# A nanobody against a RelE/ParE family toxin

The nanobody covers a largely helical face of its target, a type II toxin-antitoxin system RelE/ParE family toxin from Gammaproteobacteria, along with the edge of the toxin's N-terminal strand. All structures and binding outcomes described here are computational predictions, not measurements.

Target sequence: MEIKWLRKAIANIEAEFRYIAEEHPQAAERFINEVWRLTQLLKEQPAMGQEGRVPETRELILHNYPYIIPYRVRNNTIQVLRVFHSHRRTPTKW

Starting nanobody: QVQLQESGGGLVQPGGSLRLSCAASGSISGIYQMGWYRQAPGKQREQVATISLFGSTDYADSVKGRFTISRDNAKNTVYLQMNSLKPEDTAVYYCNAEALFSTTGDSESWGQGTQVTVSS

A model of the two together, with the target as the first chain:
Amino acid sequence: MEIKWLRKAIANIEAEFRYIAEEHPQAAERFINEVWRLTQLLKEQPAMGQEGRVPETRELILHNYPYIIPYRVRNNTIQVLRVFHSHRRTPTKW
Amino acid sequence: QVQLQESGGGLVQPGGSLRLSCAASGSISGIYQMGWYRQAPGKQREQVATISLFGSTDYADSVKGRFTISRDNAKNTVYLQMNSLKPEDTAVYYCNAEALFSTTGDSESWGQGTQVTVSS
């Protein structure tokens, strides 16, 4: 099972990475590694996230970070939809 | 489509030094981990050194203490300083860039390789 990232999800990651890195470069790297590690687990356990707020989606919660990663499984592919900070701004739709 | 251009290879005596450079160009959006790999004749390609965007490094045991990887993010260039070279370091050295997050699932780019030969 492959993981494919929507362009908006990649843009989210890049923006959060840059935001954290301005003050804490090592923390930014740890954030990226955690996002990578957790999403790779979806290959083995596609249903590990909680049910998403949008139908037919699920959400990974990063326990060490206030971030949510909505995703869906479609055509034997995991599609990562967004990465957003739960305390700053919530995207209106996926 | 990241394009990688290596330079700095050549012939050097045992105990000598070389510095390899790899410049990334083209479509370089995204977060990349970069590194150097090498392949000697008849052997599989092996990791030499990798470096994250902010300088966290990892080295093969065989080169630790002799090789130093560094990165200039403004120039999108990664370097490999190779000191105390041994005949066993003779190989083609390849630059690698791996995008961690991709819309297509295809995440790796490779340079063409540069020959390093350590010989009397």
């Amino acid at each position: 099972m492959e993981i494919k990232w929507l362009r908006k999800a990649i843009a989210n990651i890049e923006a959060e990475f840059r935001y954290i890195a301005e003050e804490h470069p090592q923390a930014a790297e740890r954030f990226i590694n955690e996002v990578w590690r957790l999403t790779q687990l979806l290959k083995e356990q596609p249903a590990m996230g909680q049910e998403g707020r949008v139908p037919e989606t699920r959400e990974l919660i990063l326990h060490n970070y206030p971030y949510i990663i909505p995703y869906r499984v479609r055509n034997n592919t995991i599609q990562v939809l967004r990465v957003f900070h739960s305390h700053r701004r919530t995207p209106t739709k996926w | 489509q990241v394009q990688l251009q290596e330079s700095g290879g050549g012939l050097v005596q045992p105990g000598g030094s070389l510095r390899l450079s790899c410049a990334a160009s083209g479509s370089i959006s995204g977060i990349y981990q970069m590194g150097w790999y090498r392949q000697a004749p008849g052997k599989q390609r092996e990791q030499v050194a990798t470096i994250s965007l902010f300088g966290s490094t990892d080295y093969a045991d065989s080169v630790k203490g002799r090789f130093t990887i560094s990165r200039d993010n403004a120039k999108n260039t990664v370097y490999l300083q190779m000191n105390s070279l041994k005949p066993e370091d003779t190989a083609v050295y390849y630059c690698n860039a791996e995008a961690l997050f991709s819309t297509t699932g295809d995440s790796e780019s490779w340079g063409q390789g540069t020959q390093v030969t350590v010989s009397s």

Numbering is sequential along each chain and follows no antibody scheme. Initially, the binder's CDR1 meets target Glu14 and Ile32, and CDR2 rests on target Phe17. CDR3 reaches target Trp5, Arg7, Ile13, Ile32, Val35 and Trp36. Each step makes substitutions in the baseline, the best design so far, and is compared with it.

## 1. Position 56

Changing serine 56 to asparagine in CDR2 is predicted to be neutral. The serine only grazes target Glu29, and the asparagine finds no steady partner. Other contacts shift, with binder Leu53 moving from target Phe17 to Ile32, for no net gain. The baseline stands.

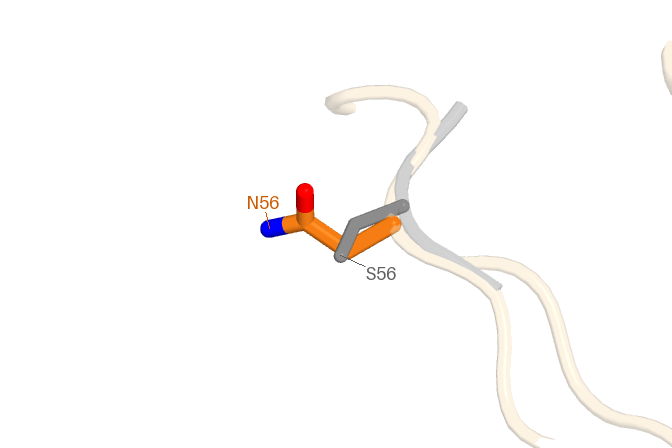
Serine 56 to asparagine, with the old binder overlaid on the new pose and no target residue near enough to draw; close-ups show old side chains gray, new ones orange and target residues blue. Throughout, dashed lines are the polar contacts of just the one model drawn; only those that persist from model to model count as bonds in the text.

## 2. Position 53

With leucine 53 to isoleucine in CDR2, the design ranks about the same. Both isomers lie against target Phe17, which appears to accept either shape. Leucine stays for now.

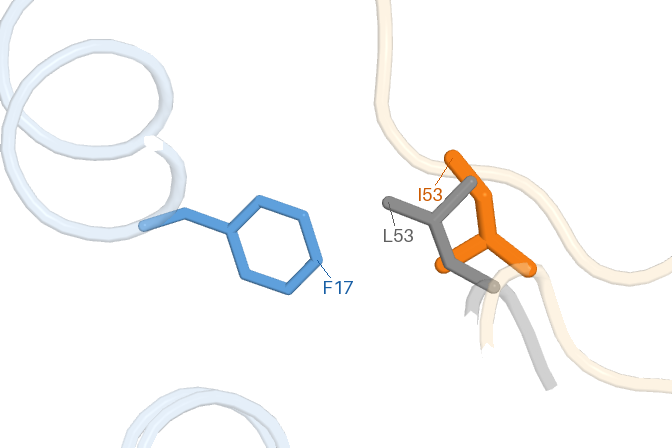
Leucine 53 to isoleucine, beside target Phe17.

## 3. Positions 53 and 54

Pairing leucine 53 to isoleucine with phenylalanine 54 to valine ranks better. Both positions keep target Phe17, while the valine also reaches target Pro25 and Glu29, and binder Ser56 gains a hydrogen bond to target Gln26. Since isoleucine alone is neutral, the smaller valine probably lets CDR2 settle closer. Both substitutions enter the baseline.

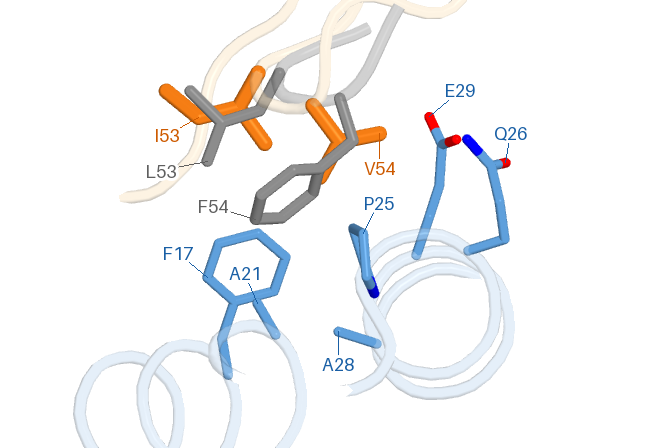
Leucine 53 to isoleucine and phenylalanine 54 to valine, near target Phe17, Pro25, Gln26 and Glu29.

## 4. Position 101

Phenylalanine 101 to tyrosine in CDR3 is predicted to be strongly deleterious. The phenylalanine nestles among target Trp5, Ile13, Ile32, Val35 and Trp36, whereas the variant has no reliable placement. This nonpolar pocket may lack room or a partner for a hydroxyl. Phenylalanine stays.

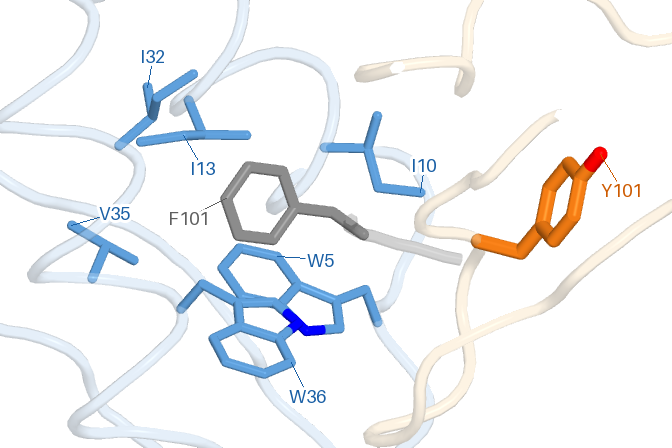
Phenylalanine 101 to tyrosine, overlaid on the earlier pose among target Trp5, Ile13, Ile32, Val35 and Trp36.

## 5. Positions 30, 32, 56 and 107

Together, glycine 30 to leucine, tyrosine 32 to asparagine, serine 56 to asparagine and serine 107 to threonine are predicted to be beneficial. Leu30 in CDR1 keeps the backbone hydrogen bond to target Glu14 and adds packing against Glu14, Phe17 and Ile32, as binder Ile31 loses the last two.

Binder Asn56 keeps a hydrogen bond to target Glu29 but drops the one to Gln26. Binder Asn32 and Thr107 merely brush target Ile32 and Trp36, respectively. This step cannot apportion the credit, and all four are carried forward.

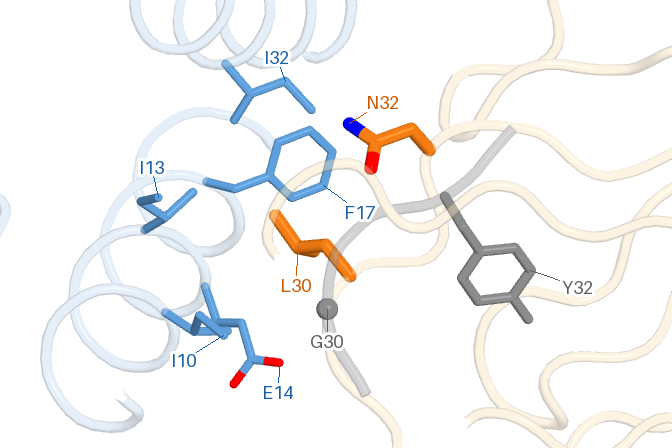
Glycine 30 to leucine and tyrosine 32 to asparagine, near target Glu14, Phe17 and Ile32.

## 6. Positions 29, 30, 56 and 105

The combination of serine 29 to leucine, leucine 30 to tyrosine, asparagine 56 to phenylalanine and glycine 105 to arginine ranks far worse. No dependable pose emerges. Every side chain grows, and phenylalanine cannot replace the hydrogen bond from binder Asn56 to target Glu29. Crowding or lost bonding could be responsible, and none of the four is kept.

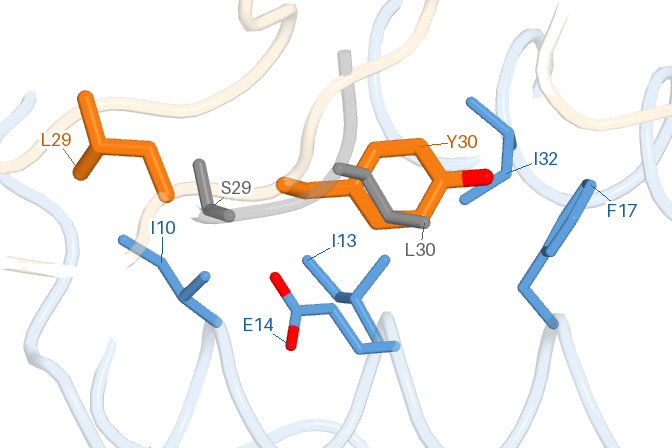
Serine 29 to leucine and leucine 30 to tyrosine, with target Ile10, Glu14, Phe17 and Ile32.

## 7. Position 54

Valine 54 to threonine ranks worse. Threonine still touches target Pro25 and Glu29 and adds a hydrogen bond to the latter, but loses target Phe17. The shapes are similar, so valine's methyl group seems more useful here than a hydroxyl. Valine remains.

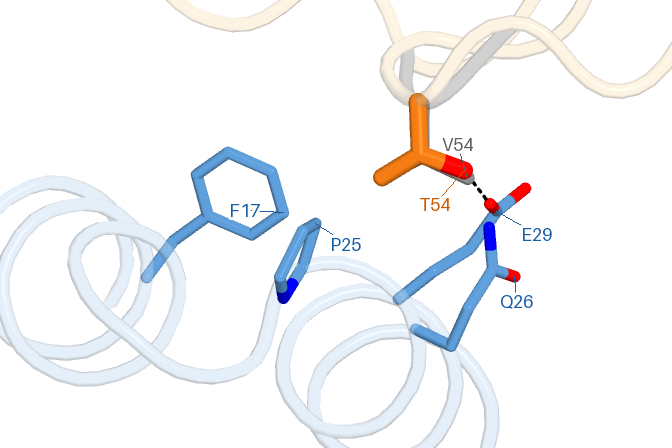
Valine 54 to threonine, among target Phe17, Pro25, Gln26 and Glu29.

## 8. Position 27

The predicted effect of serine 27 to glutamate in CDR1 is neutral. Serine has no steady contact, while glutamate forms a salt bridge with target Arg7. Exposed ion pairs often barely repay the water they displace, which may apply here. The baseline is unchanged.

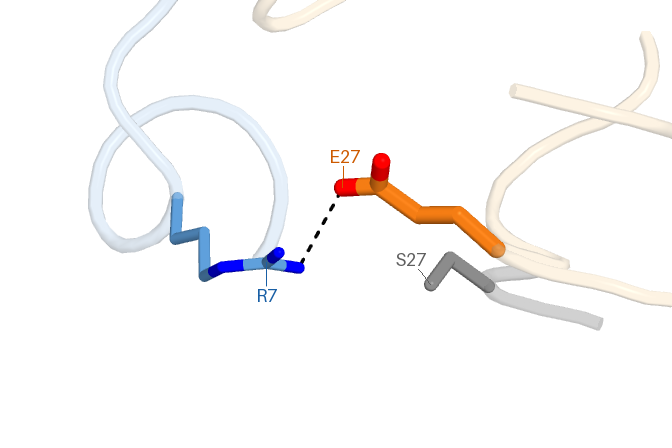
Serine 27 to glutamate, beside target Arg7.

## 9. Position 53

Isoleucine 53 to glutamate is predicted to be deleterious, and isoleucine is retained. Glutamate keeps the contact with target Phe17 and gains a salt bridge to target Arg18. Placing a charge against the aromatic face probably costs more than that bridge returns.

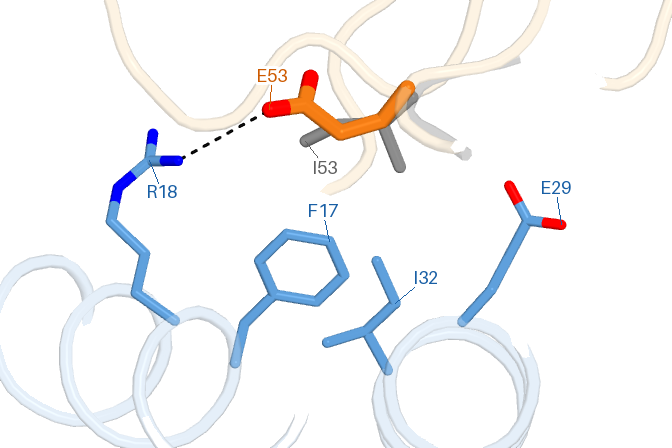
Isoleucine 53 to glutamate, near target Phe17 and Arg18.

## 10. Position 101

With phenylalanine 101 to isoleucine, the design ranks far worse and is set aside. The ring's contacts with target Trp5, Ile13, Ile32 and Trp36 give way to an uncertain pose. Isoleucine is nonpolar too, so the pocket seems to require a particular size and shape.

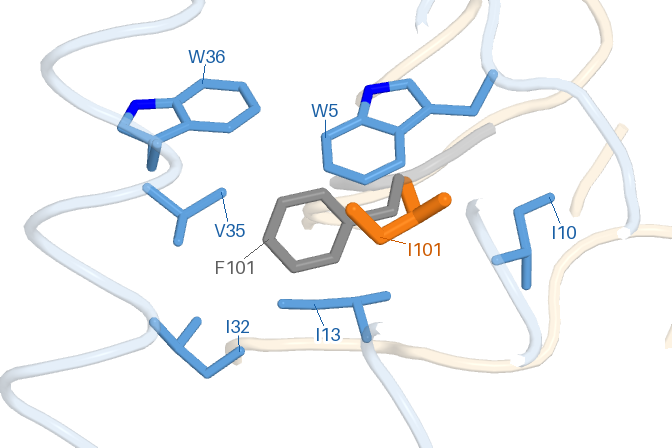
Phenylalanine 101 to isoleucine, with target Trp5, Ile13, Ile32 and Trp36.

## 11. Positions 54 and 103

Valine 54 to methionine plus threonine 103 to histidine is predicted to be strongly deleterious. Methionine retains target Glu29 but loses Phe17 and Pro25, and binder Ser52 and Asn56 lose their hydrogen bonds to Glu29. In CDR3, histidine keeps the packing on target Arg7 and adds hydrogen bonds to it and to the Trp5 backbone. The CDR2 losses may outweigh these gains, though neither substitution is tested alone. Both are dropped.

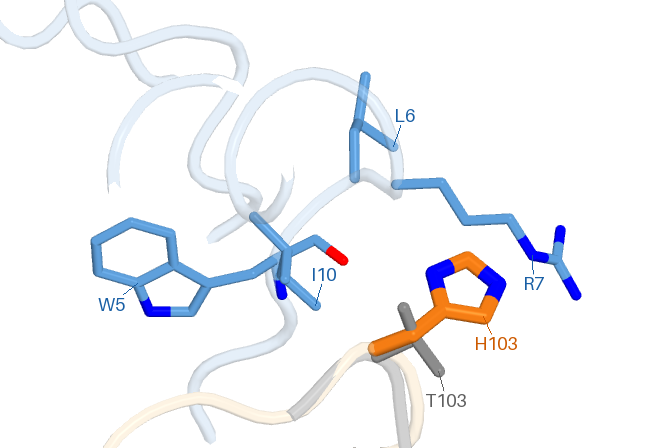
Threonine 103 to histidine, near target Trp5 and Arg7.

## 12. Positions 30 and 100

Combining leucine 30 to valine with leucine 100 to isoleucine ranks far worse. Valine touches only target Glu14, losing the backbone hydrogen bond and the reach to Phe17 and Ile32. Binder Ser52 also loses its bond to target Glu29. Ile100 in CDR3 still meets target Trp36, so the contacts hint at position 30 without isolating it. Both leucines stay.

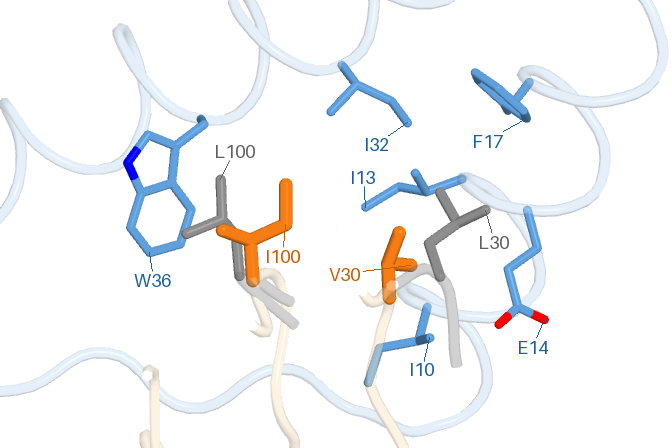
Leucine 30 to valine and leucine 100 to isoleucine, with target Glu14, Phe17, Ile32 and Trp36.

## 13. Positions 27, 30, 100 and 103

A variant with serine 27 to lysine, leucine 30 to methionine, leucine 100 to methionine and threonine 103 to asparagine ranks worse. Both methionines preserve the leucines' packing partners, but the backbone hydrogen bond to target Glu14 disappears. Lysine brings a like charge near target Arg7, while asparagine adds a hydrogen bond to the target Trp5 backbone. Repulsion and the lost bond are both plausible causes. The baseline holds.

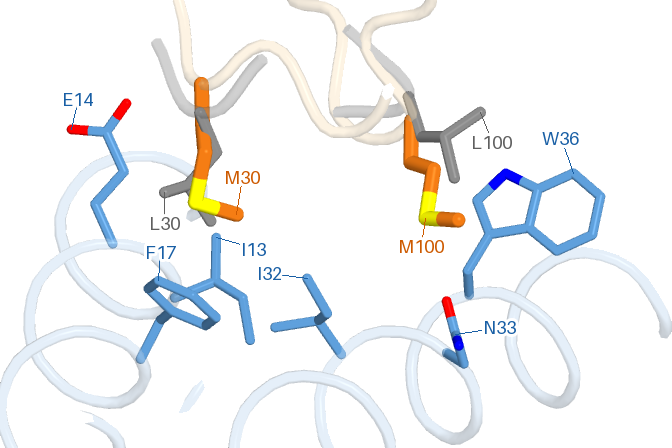
Leucine 30 to methionine and leucine 100 to methionine, with target Glu14, Phe17, Ile32 and Trp36.

## 14. Position 30

Reverting leucine 30 to glycine is predicted to be deleterious. The backbone hydrogen bond to target Glu14 survives, and binder Ile31 takes up contacts with target Ile13, Glu14 and Phe17, apparently without making up for the missing side chain. This isolates a contribution from leucine, which is kept.

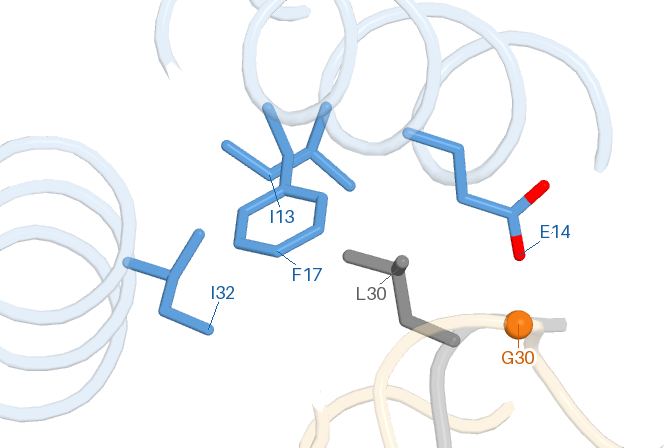
Leucine 30 to glycine, near target Ile13, Glu14, Phe17 and Ile32.

## 15. Position 101

Phenylalanine 101 to valine ranks far worse and is discarded. As with tyrosine and isoleucine, the model cannot place the binder with confidence. Valine is probably too small to span the pocket between target Trp5 and Trp36.

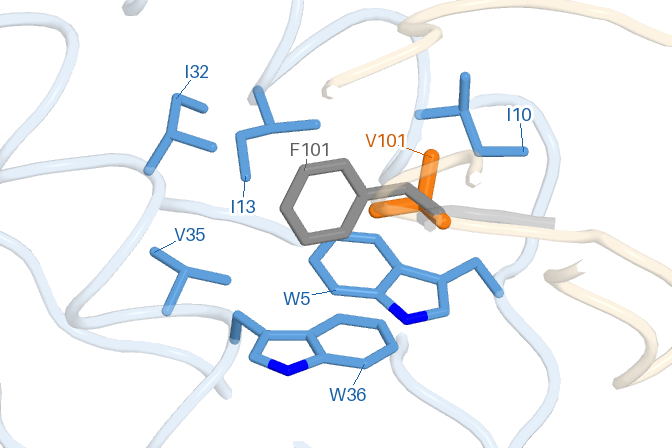
Phenylalanine 101 to valine, with target Trp5, Ile13, Ile32 and Trp36.

## 16. Position 98

Glutamate 98 to leucine in CDR3 is predicted to be beneficial, and it joins the baseline. Neither residue steadily touches the target, so the contacts do not explain the gain. An effect on the loop's shape or charge is possible.

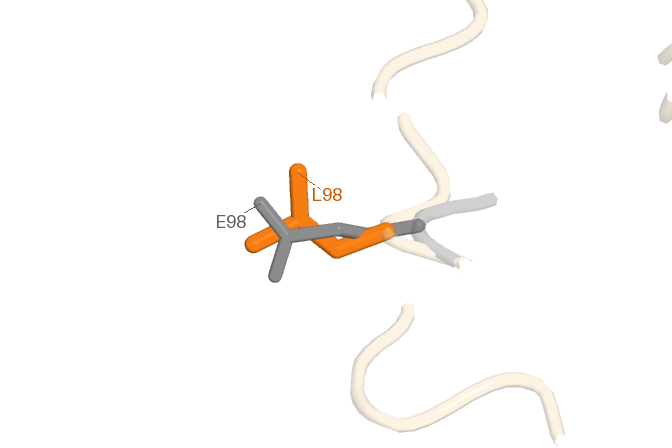
Glutamate 98 to leucine, with no target residue near enough to draw.

## 17. Positions 27 and 28

Serine 27 to glutamate with isoleucine 28 to valine ranks about the same. This time glutamate forms no steady bridge to target Arg7, and valine gives up only a glancing contact with target Glu14. Both positions appear peripheral, and neither substitution is adopted.

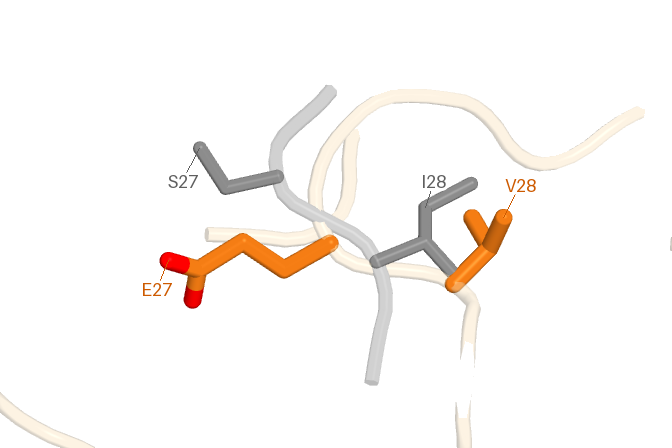
Serine 27 to glutamate and isoleucine 28 to valine, with no target residue near enough to draw.

## The final design

The best design comes from step 16 and ranks far better than the start, with a confidently predicted interface. It carries Leu30, Asn32, Ile53, Val54, Asn56, Leu98 and Thr107.

Final nanobody: QVQLQESGGGLVQPGGSLRLSCAASGSISLINQMGWYRQAPGKQREQVATISIVGNTDYADSVKGRFTISRDNAKNTVYLQMNSLKPEDTAVYYCNALALFSTTGDTESWGQGTQVTVSS

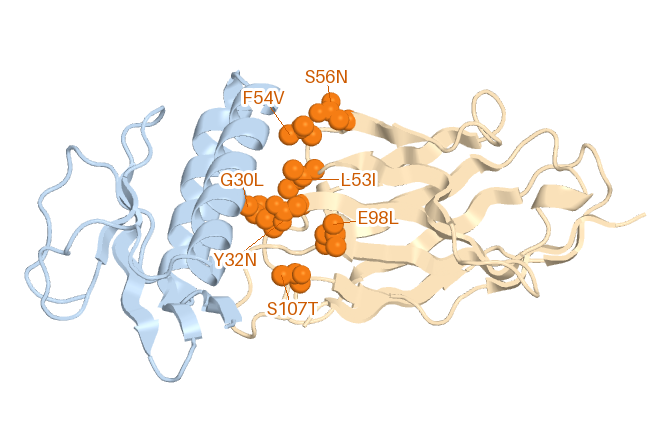
The final complex, with the target pale blue, the binder pale orange and side chains that differ from the start as orange spheres.

## What this target wants

The predictions favor phenylalanine at binder position 101, in the pocket of target Trp5, Ile13, Ile32 and Trp36. Tyrosine, isoleucine and valine all rank far worse there. On either side, binder Leu100 rests on target Trp36, and the Ser102 backbone pairs with that of target Trp5.

Around target Phe17, they favor nonpolar binder side chains: leucine at 30, isoleucine or leucine at 53, and compact valine at 54. Hydrogen bonds border this patch, from the binder Leu30 backbone to target Glu14, from binder Ser52 and Asn56 to target Glu29, and from Asn56 to target Gln26. Leucine is also preferred to glutamate at binder position 98, without direct contact.

The predictions argue against removing the side chain at 30, putting glutamate at 53 or putting threonine at 54. Added salt bridges bring no predicted gain, and an extra hydrogen bond does not appear to repay lost packing on target Phe17.